# Fitting a nanobody around a lysine on a nucleotidyltransferase domain

A lysine projecting from a helix marked this site, its positive charge set among valine, proline, tyrosine and leucine side chains. The target was a nucleotidyltransferase domain-containing protein from Candidatus Accumulibacter, and the binder was a 120-residue nanobody.

Target sequence: MFGHEQSRWDELLQVLRDTFQTNKDIHAAWYYGSVARGEDEPHSDLDIAVIAPDGRVDETVESVRQALREVEDRLYLSCSVVGLSPSDVARLSGGDDWWQNMARDAKILKGVGPEPYAAKLIRQSTKT

Starting nanobody: QVQLQESGGGLVQAGGSLRLSCAASGSDSDIFAMDWDRQAPGKQRELVATILIGDYTKYADSVKGRFTISRDNAKNTVYLQMNSLKPEDTAVYYCNADVFTDGGEPEEYWGQGTQVTVSS

The two are predicted to dock like this:
């Protein structure tokens, strides 16, 4: 029966989707890394990126961490939460290695994916 | 289906001002981004200004400090305030919207354009 760890990841992901739907400061959210690739090990974190307005990133990340505390404790799982603003995305998407690796693996929790989001910030896609 | 309608174009003397409007209608769309583009005679279409969800804005270098993009979420309308207009601002101005989809790729819609003519 392989379901316990996978079932716990699925439950955590559903809690995240529900939490993010009600938070207007989260414009987009993604998970990535080994869990997203299906390569997770028992000690793996769920890697999460949230996009929030310039100037409200820290507050938004703290709100997410508070919302996750109960489910992390109950499921014996850990999340790693990275907050980004649109300014951060514009800067990182211009060749940053972490961004490229994250965007390759990313699965959507809320909004649009990392590549369409960044494309709108750094170049016009309207000529095609 | 989202429909976009531009308005506010016209003829203006250099140094003058115009305000363009783009009203979105046609569904209860979640709009990720709205842009103003322009196309002058003999030139390729270029981005003028963009406003994203969360009110992040970006401008072409040629209009920074003179043009301001803004939105009224209650009216689903985006504006372009154009000040200190120059003859080289003469173009057809197009509104564009990117709308959220379930698949993670936004769907793009265009207006029909409004003419702005700046005389010397």
């Amino acid at each position: 029966m392989f379901g316990h760890e996978q079932s716990r990841w699925d439950e955590l992901l559903q809690v995240l989707r529900d939490t993010f739907q009600t938070n207007k400061d989260i414009h987009a959210a993604w998970y990535y890394g080994s869990v997203a690739r299906g390569e997770d090990e028992p000690h793996s974190d769920l890697d999460i990126a949230v996009i929030a307005p310039d100037g409200r990133v820290d507050e938004t990340v703290e709100s997410v961490r508070q919302a996750l505390r109960e489910v992390e404790d109950r499921l014996y799982l850990s999340c790693s939460v990275v907050g980004l603003s649109p300014s951060d995305v514009a800067r990182l998407s211009g060749g940053d290695d972490w961004w490229q690796n994250m965007a390759r693996d990313a699965k959507i929790l809320k909004g649009v994916g990392p590549e369409p989001y960044a494309a709108k910030l750094i170049r016009q896609s309207t000529k095609t | 289906q989202v429909q976009l309608q531009e308005s506010g174009g016209g003829l203006v003397q250099a140094g003058g001002s115009l305000r363009l409007s783009c009203a979105a209608s046609g569904s209860d769309s979640d709009i990720f981004a709205m842009d103003w583009d322009r196309q002058a005679p003999g030139k390729q279409r270029e981005l003028v200004a963009t406003i994203l969800i969360g009110d992040y804005t970006k401008y072409a270098d040629s209009v920074k400090g003179r043009f301001t993009i803004s939105r009224d979420n209650a009216k689903n309308t985006v504006y372009l305030q154009m000040n200190s207009l120059k003859p080289e601002d003469t173009a057809v101005y197009y509104c564009n919207a990117d709308v959220f989809t379930d698949g993670g790729e936004p769907e793009e819609y265009w207006g029909q354009g409004t003419q702005v003519t700046v005389s010397s």

All structures and the effects of all swaps were computed by a predictive model, not measured. Numbering runs sequentially along each chain rather than by an antibody scheme.

In the starting model, the nanobody's three binding loops, CDR1 to CDR3, converged on target Lys120. Binder Asp35 and Asp98 formed salt bridges with it, while binder Phe32, Ala33 and Leu52 lay against it. Every swap was made in the binder, on the best design so far.

## 1. Tyr56 to Ser

Swapping Tyr56 to Ser was a probable large impairment to binding. This CDR2 ring had rested on target Pro86 and Leu121. With serine the model found no reliable pose, perhaps because so short a side chain could not cover that nonpolar patch.

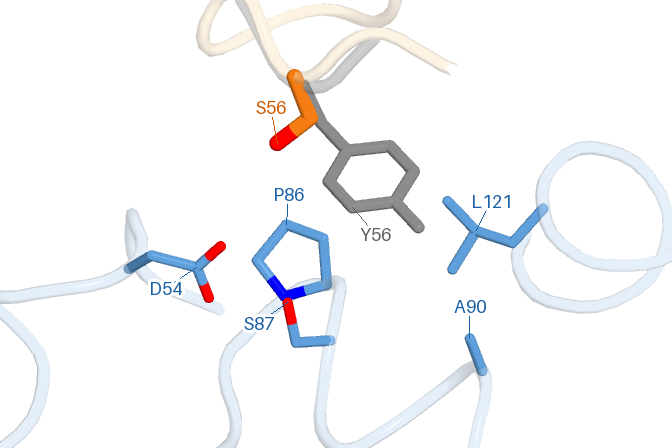
Tyr56 to Ser laid onto the earlier pose, with the old side chain gray, the new one orange, and target residues including Pro86 and Leu121 blue. These views use one predicted model apiece and draw its polar contacts as dashes; some don't hold up in repeat predictions, and the text doesn't count them.

## 2. Phe32 to Trp and Lys58 to Ile

The predicted effect on affinity of Phe32 to Trp with Lys58 to Ile was beneficial, and both were kept. In CDR1, the larger ring retained target Val112, Tyr117 and Lys120 and also reached Pro116. In CDR2, isoleucine still touched target Leu121 but gave up lysine's hydrogen bond to its backbone. A backbone hydrogen bond between binder Gly104 and target Gly113 also disappeared. Better nonpolar packing may have outweighed these losses, though neither swap was tested alone.

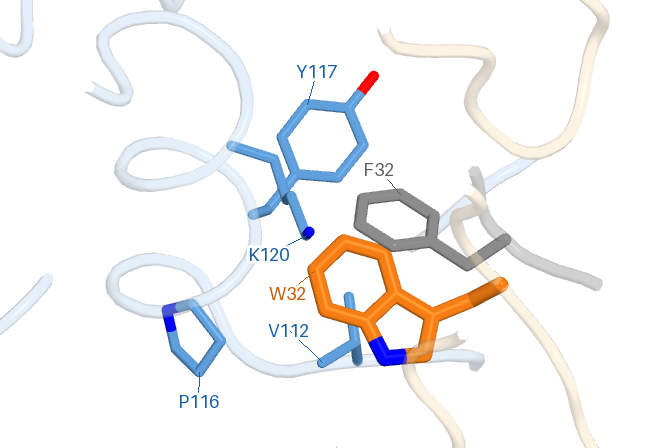
Phe32 to Trp among target Val112, Pro116, Tyr117 and Lys120.

## 3. Asp35 to Gln and Asp98 to Tyr

Grafting Asp35 to Gln and Asp98 to Tyr onto the best design so far greatly loosened its predicted grip. The acids, in CDR1 and CDR3 respectively, had both paired with target Lys120, and Asp35 also with target Arg123. No dependable pose remained, possibly through lost charge, added bulk or both.

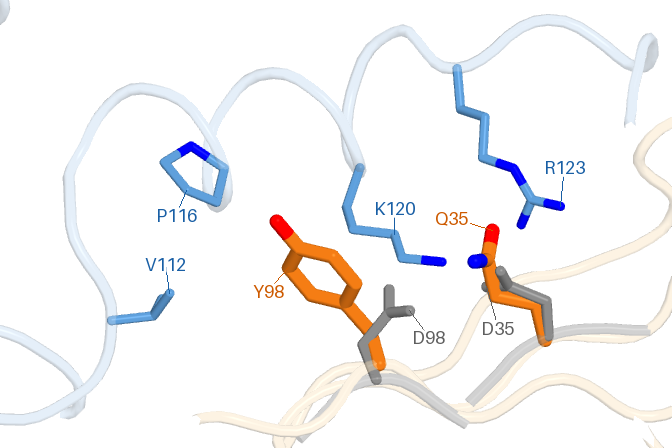
Asp35 to Gln and Asp98 to Tyr laid onto the earlier pose, near target Lys120 and Arg123.

## 4. Asp98 to Ser

Asp98 to Ser was a probable improvement and was carried forward. Its salt bridge to target Lys120 became a hydrogen bond, and binder Glu108 gained a salt bridge to that lysine. A small neutral partner may have let this other acid approach.

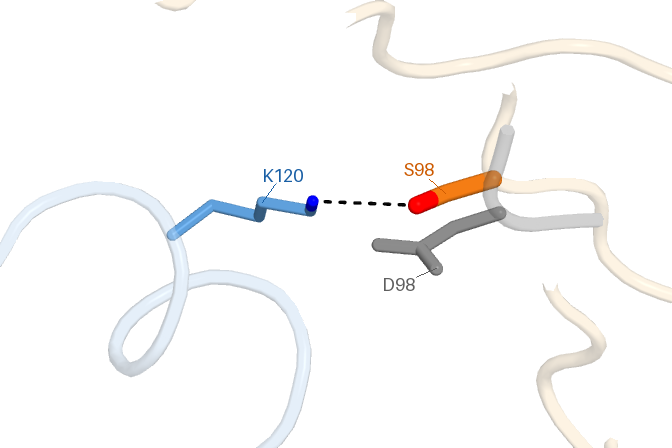
Asp98 to Ser beside target Lys120.

## 5. Asp35 to Glu and Ile53 to Met

The computed effect on affinity of Asp35 to Glu with Ile53 to Met was strongly detrimental. Glutamate still paired with target Lys120, and methionine in CDR2 lay against target His27 as isoleucine had. The contacts did not explain the drop.

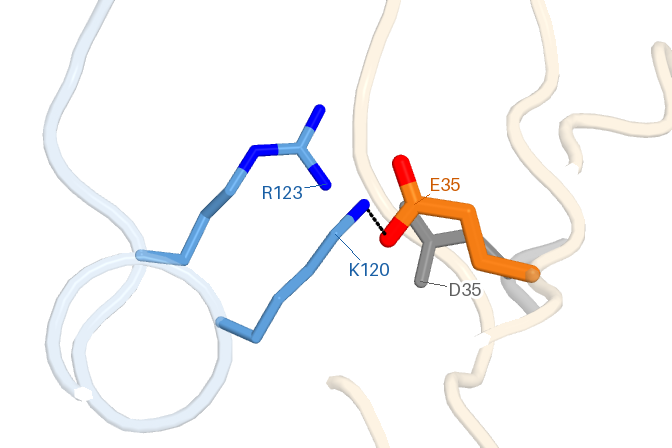
Asp35 to Glu with target Lys120 and Arg123.

## 6. Trp32 to Gly

Introducing Trp32 to Gly sharply weakened the modelled grip. The indole had spanned target Val112, Pro116, Tyr117 and Lys120. Glycine had no side chain to cover that surface, which probably explained why the nanobody could no longer be placed with confidence.

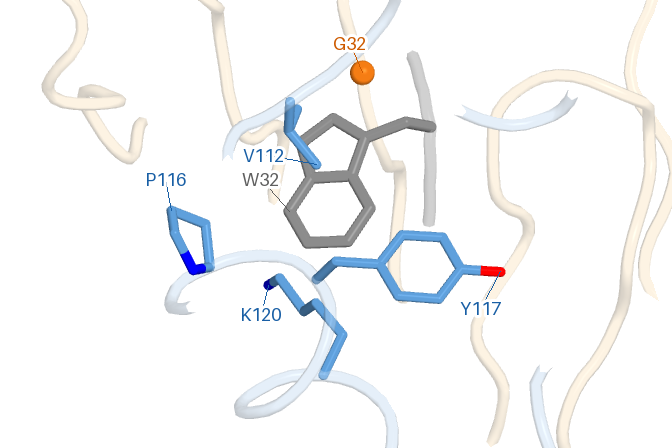
Trp32 to Gly facing target Val112, Pro116, Tyr117 and Lys120.

## 7. Gly54 to Glu and Ser98 to Thr

Gly54 to Glu with Ser98 to Thr was predicted to be a severe impairment. In CDR2, Gly54 had only grazed target His27, whereas glutamate formed salt bridges with target Lys24 and Lys110. Threonine kept the hydrogen bond to target Lys120.

The pose shifted, however. Binder Tyr56 met target His27, binder Leu52 and Tyr56 left target Leu121, and binder Ala33 left target Lys120. The new charge pairs apparently could not repay the lost central packing.

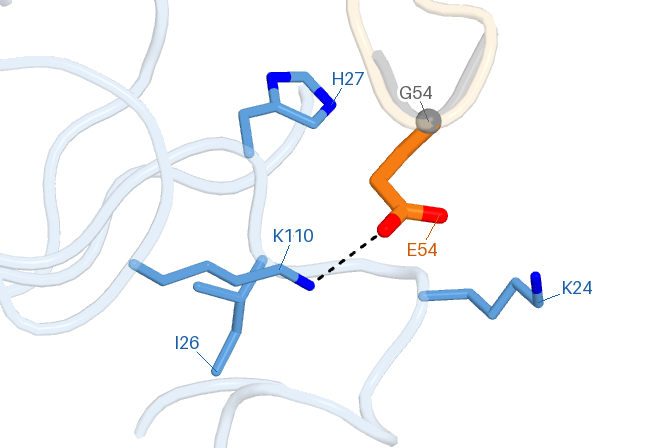
Gly54 to Glu near target Lys24, His27 and Lys110, with the old binder laid onto the new pose.

## 8. Leu52 to Gln and Asn96 to Gln

The expected effect on affinity of Leu52 to Gln with Asn96 to Gln was heavily detrimental. Leu52 in CDR2 had nestled against target Tyr117, Lys120 and Leu121, while Asn96 in CDR3 merely brushed the lysine. The pose became uncertain. A polar amide plausibly suited leucine's niche poorly, but either swap could have contributed.

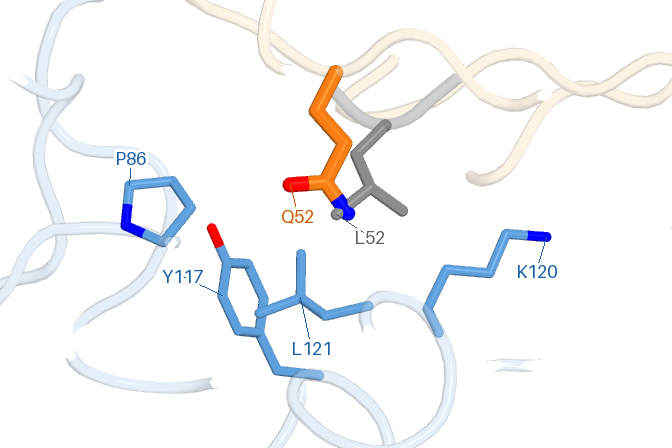
Leu52 to Gln among target Pro86, Tyr117, Lys120 and Leu121.

## 9. Leu52 to Tyr and Ser98 to Phe

Grafting on Leu52 to Tyr and Ser98 to Phe greatly loosened the predicted grip. Both original residues had touched target Lys120, leucine through packing and serine through a hydrogen bond. No convincing pose emerged. The rings may have crowded the lysine, and phenylalanine lacked serine's hydroxyl.

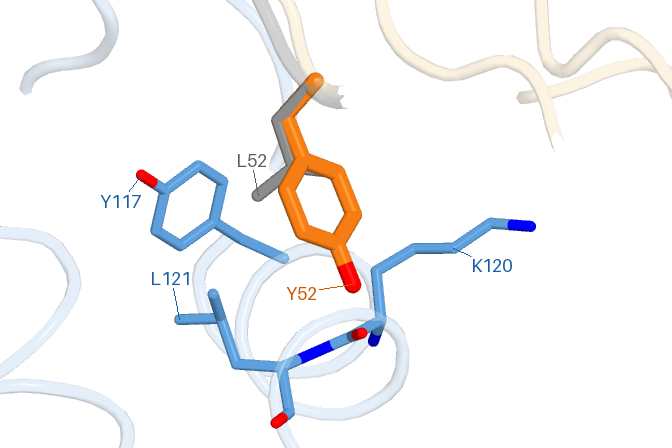
Leu52 to Tyr laid onto the earlier pose, beside target Tyr117, Lys120 and Leu121.

## 10. Gly54 to Thr

Gly54 to Thr was a probable major impairment. Glycine's faint contact with target His27 hardly explained why threonine left no reliable pose. The loop may have needed a backbone shape, or a close clearance, that glycine allowed.

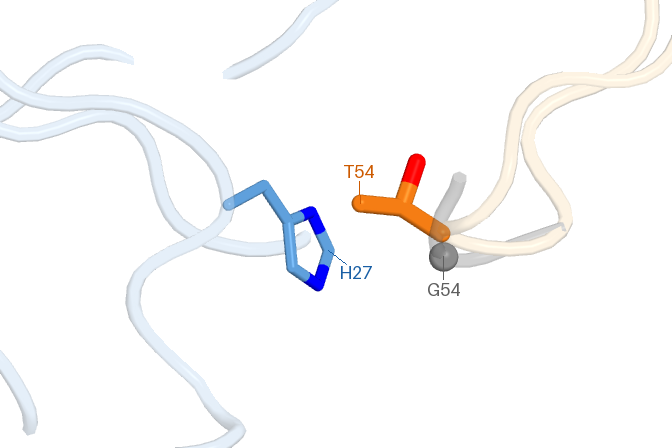
Gly54 to Thr laid onto the earlier pose, near target His27.

## 11. Asp35 to Lys

For predicted affinity, Asp35 to Lys was strongly detrimental. An acid paired with target Lys120 became a positive side chain, and the model settled on no clear pose. Repulsion between like charges was the likely cause.

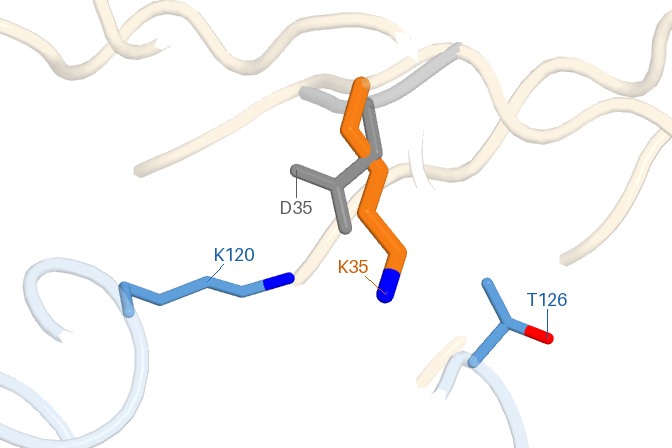
Asp35 to Lys laid onto the earlier pose, near target Lys120 and Thr126.

## 12. Leu52 to Phe

Putting Leu52 to Phe into the best design so far left its modelled grip far weaker. Leucine had fitted against target Tyr117, Lys120 and Leu121, but phenylalanine gave no trustworthy pose. Since both are nonpolar, size and shape seemed to matter here.

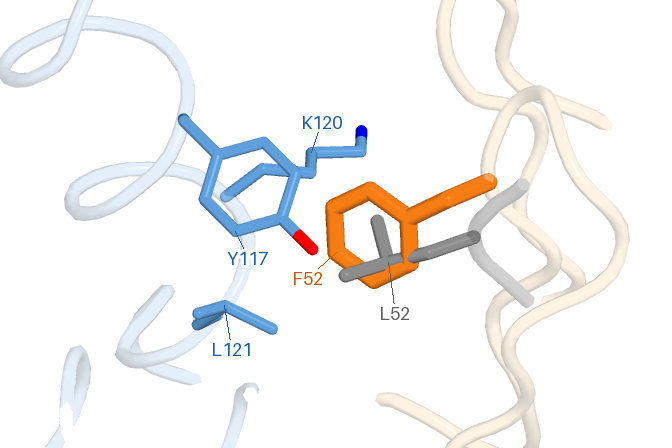
Leu52 to Phe against target Tyr117, Lys120 and Leu121.

## 13. Trp32 to Phe

Swapping Trp32 to Phe, the starting residue, was a large predicted impairment. The smaller ring kept target Val112 and Lys120 but lost Pro116 and Tyr117. This supported a role for tryptophan's broad surface in design 2, although binder position 98 had changed since then.

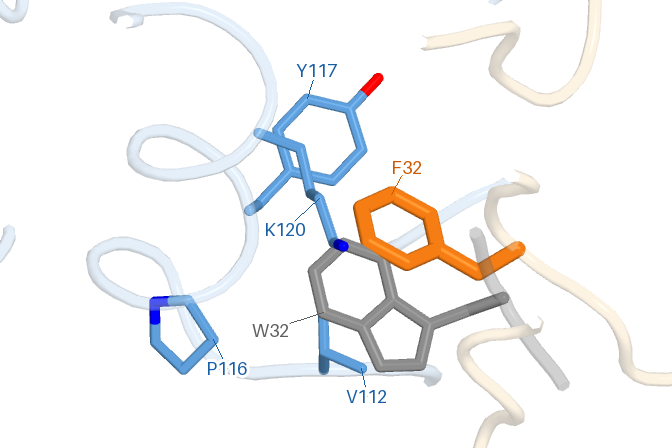
Trp32 to Phe with target Val112, Pro116, Tyr117 and Lys120.

## 14. Tyr56 to Ser

On this newer background, the expected effect of Tyr56 to Ser on affinity was severely detrimental. Tyrosine had covered target Pro86 and Leu121, whereas serine only skimmed target His27, Pro53, Asp54 and Pro86. Binder Leu52 also lost target Leu121. A new hydrogen bond from binder Asn96 to target Lys120 seemed too little to replace that packing.

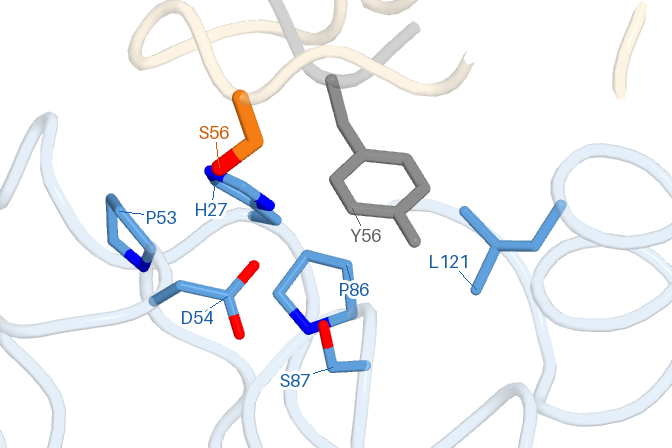
Tyr56 to Ser near target His27, Pro53, Asp54, Pro86 and Leu121.

## 15. Val99 to Thr

Grafting Val99 to Thr onto the best design so far improved its predicted grip, and the swap was kept. Neither residue at this CDR3 position touched the target steadily, so contacts offered no explanation. An indirect effect on loop shape was possible.

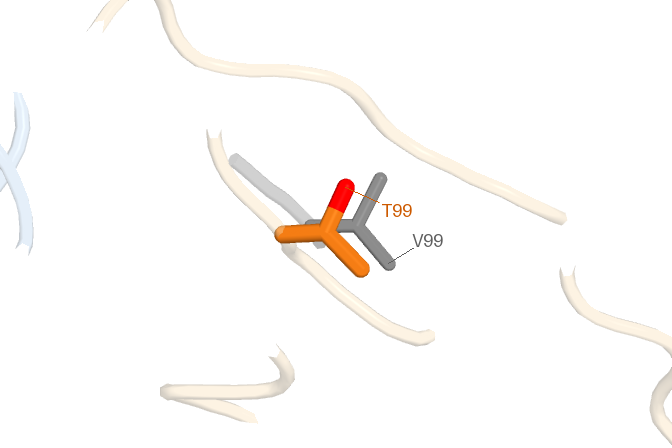
Val99 to Thr, with no target residue close enough to draw.

## 16. Leu52 to Tyr and Tyr56 to Val

Leu52 to Tyr with Tyr56 to Val was a probable severe impairment. The original pair had shared target Leu121, with the tyrosine also covering target Pro86, and the variant could not be placed reliably. Enlarging one side chain while shrinking the other may have spoiled their fit.

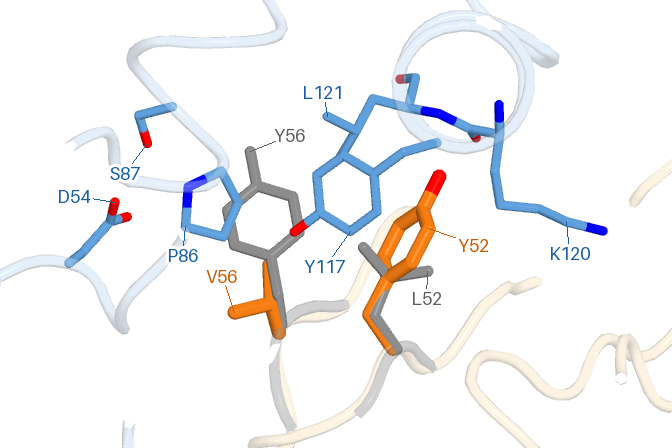
Leu52 to Tyr and Tyr56 to Val laid onto the earlier pose, near target Pro86, Tyr117 and Leu121.

## 17. Asp35 to Glu

From Asp35 to Glu alone, no appreciable effect on affinity was expected, and aspartate stayed. The longer acid preserved the salt bridges to target Lys120 and Arg123, although binder Leu47 lost target Gln124 and binder Thr50 lost target Lys120. This tolerance pointed toward Ile53 to Met, or the combination, as the trouble in design 5, though the backgrounds differed.

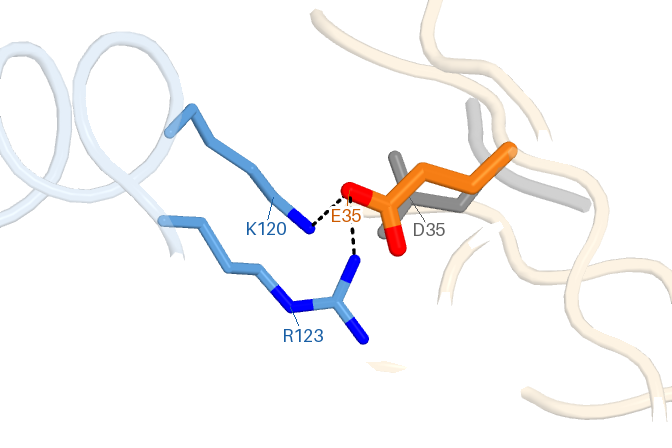
Asp35 to Glu beside target Lys120 and Arg123.

## 18. Met34 to Val and Phe100 to Tyr

Adding Met34 to Val and Phe100 to Tyr tightened the modelled grip, and both were kept. Position 34 in CDR1 had no steady target contact before or after. In CDR3, tyrosine lay on target Gly111 and Val112 as phenylalanine had, while binder Thr50 lost its contact with target Lys120. These contacts neither explained the gain nor singled out either swap.

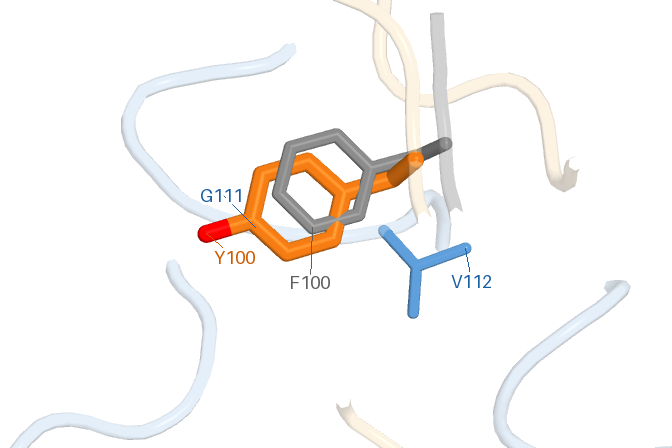
Phe100 to Tyr against target Gly111 and Val112.

## What this target wants from a binder

Design 18 was the best overall, with a confidently modelled interface and far better predicted binding than the start. It carried Phe32 to Trp, Met34 to Val, Lys58 to Ile, Asp98 to Ser, Val99 to Thr and Phe100 to Tyr.

Final nanobody: QVQLQESGGGLVQAGGSLRLSCAASGSDSDIWAVDWDRQAPGKQRELVATILIGDYTIYADSVKGRFTISRDNAKNTVYLQMNSLKPEDTAVYYCNASTYTDGGEPEEYWGQGTQVTVSS

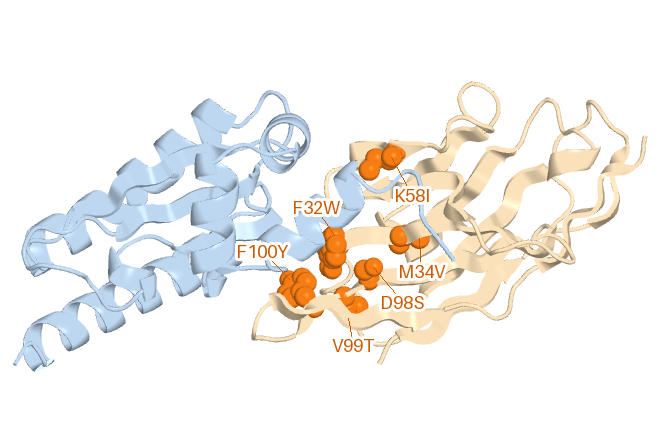
The final complex, with the target pale blue, the binder pale orange and side chains that differ from the start as orange spheres.

The predictions favored surrounding target Lys120 with both polar and nonpolar partners. On the binder, that meant an acid at position 35, a small hydrogen-bonding serine at 98 accompanied by Glu108, a broad tryptophan at 32 and a leucine at 52.

Farther out, they favored binder Tyr56 over target Pro86 and Leu121. The final model also placed binder Ile58 on target Leu121, binder Ile53 on target His27 and binder Tyr100 on target Gly111 and Val112, while the nanobody's framework Asp37 paired with target Lys127.

The predictions argued against shrinking binder positions 32 or 56, putting an aromatic ring at 52, reversing the charge at 35 or replacing Gly54. Designs that gained polar contacts while losing their packing on target Leu121 fared far worse.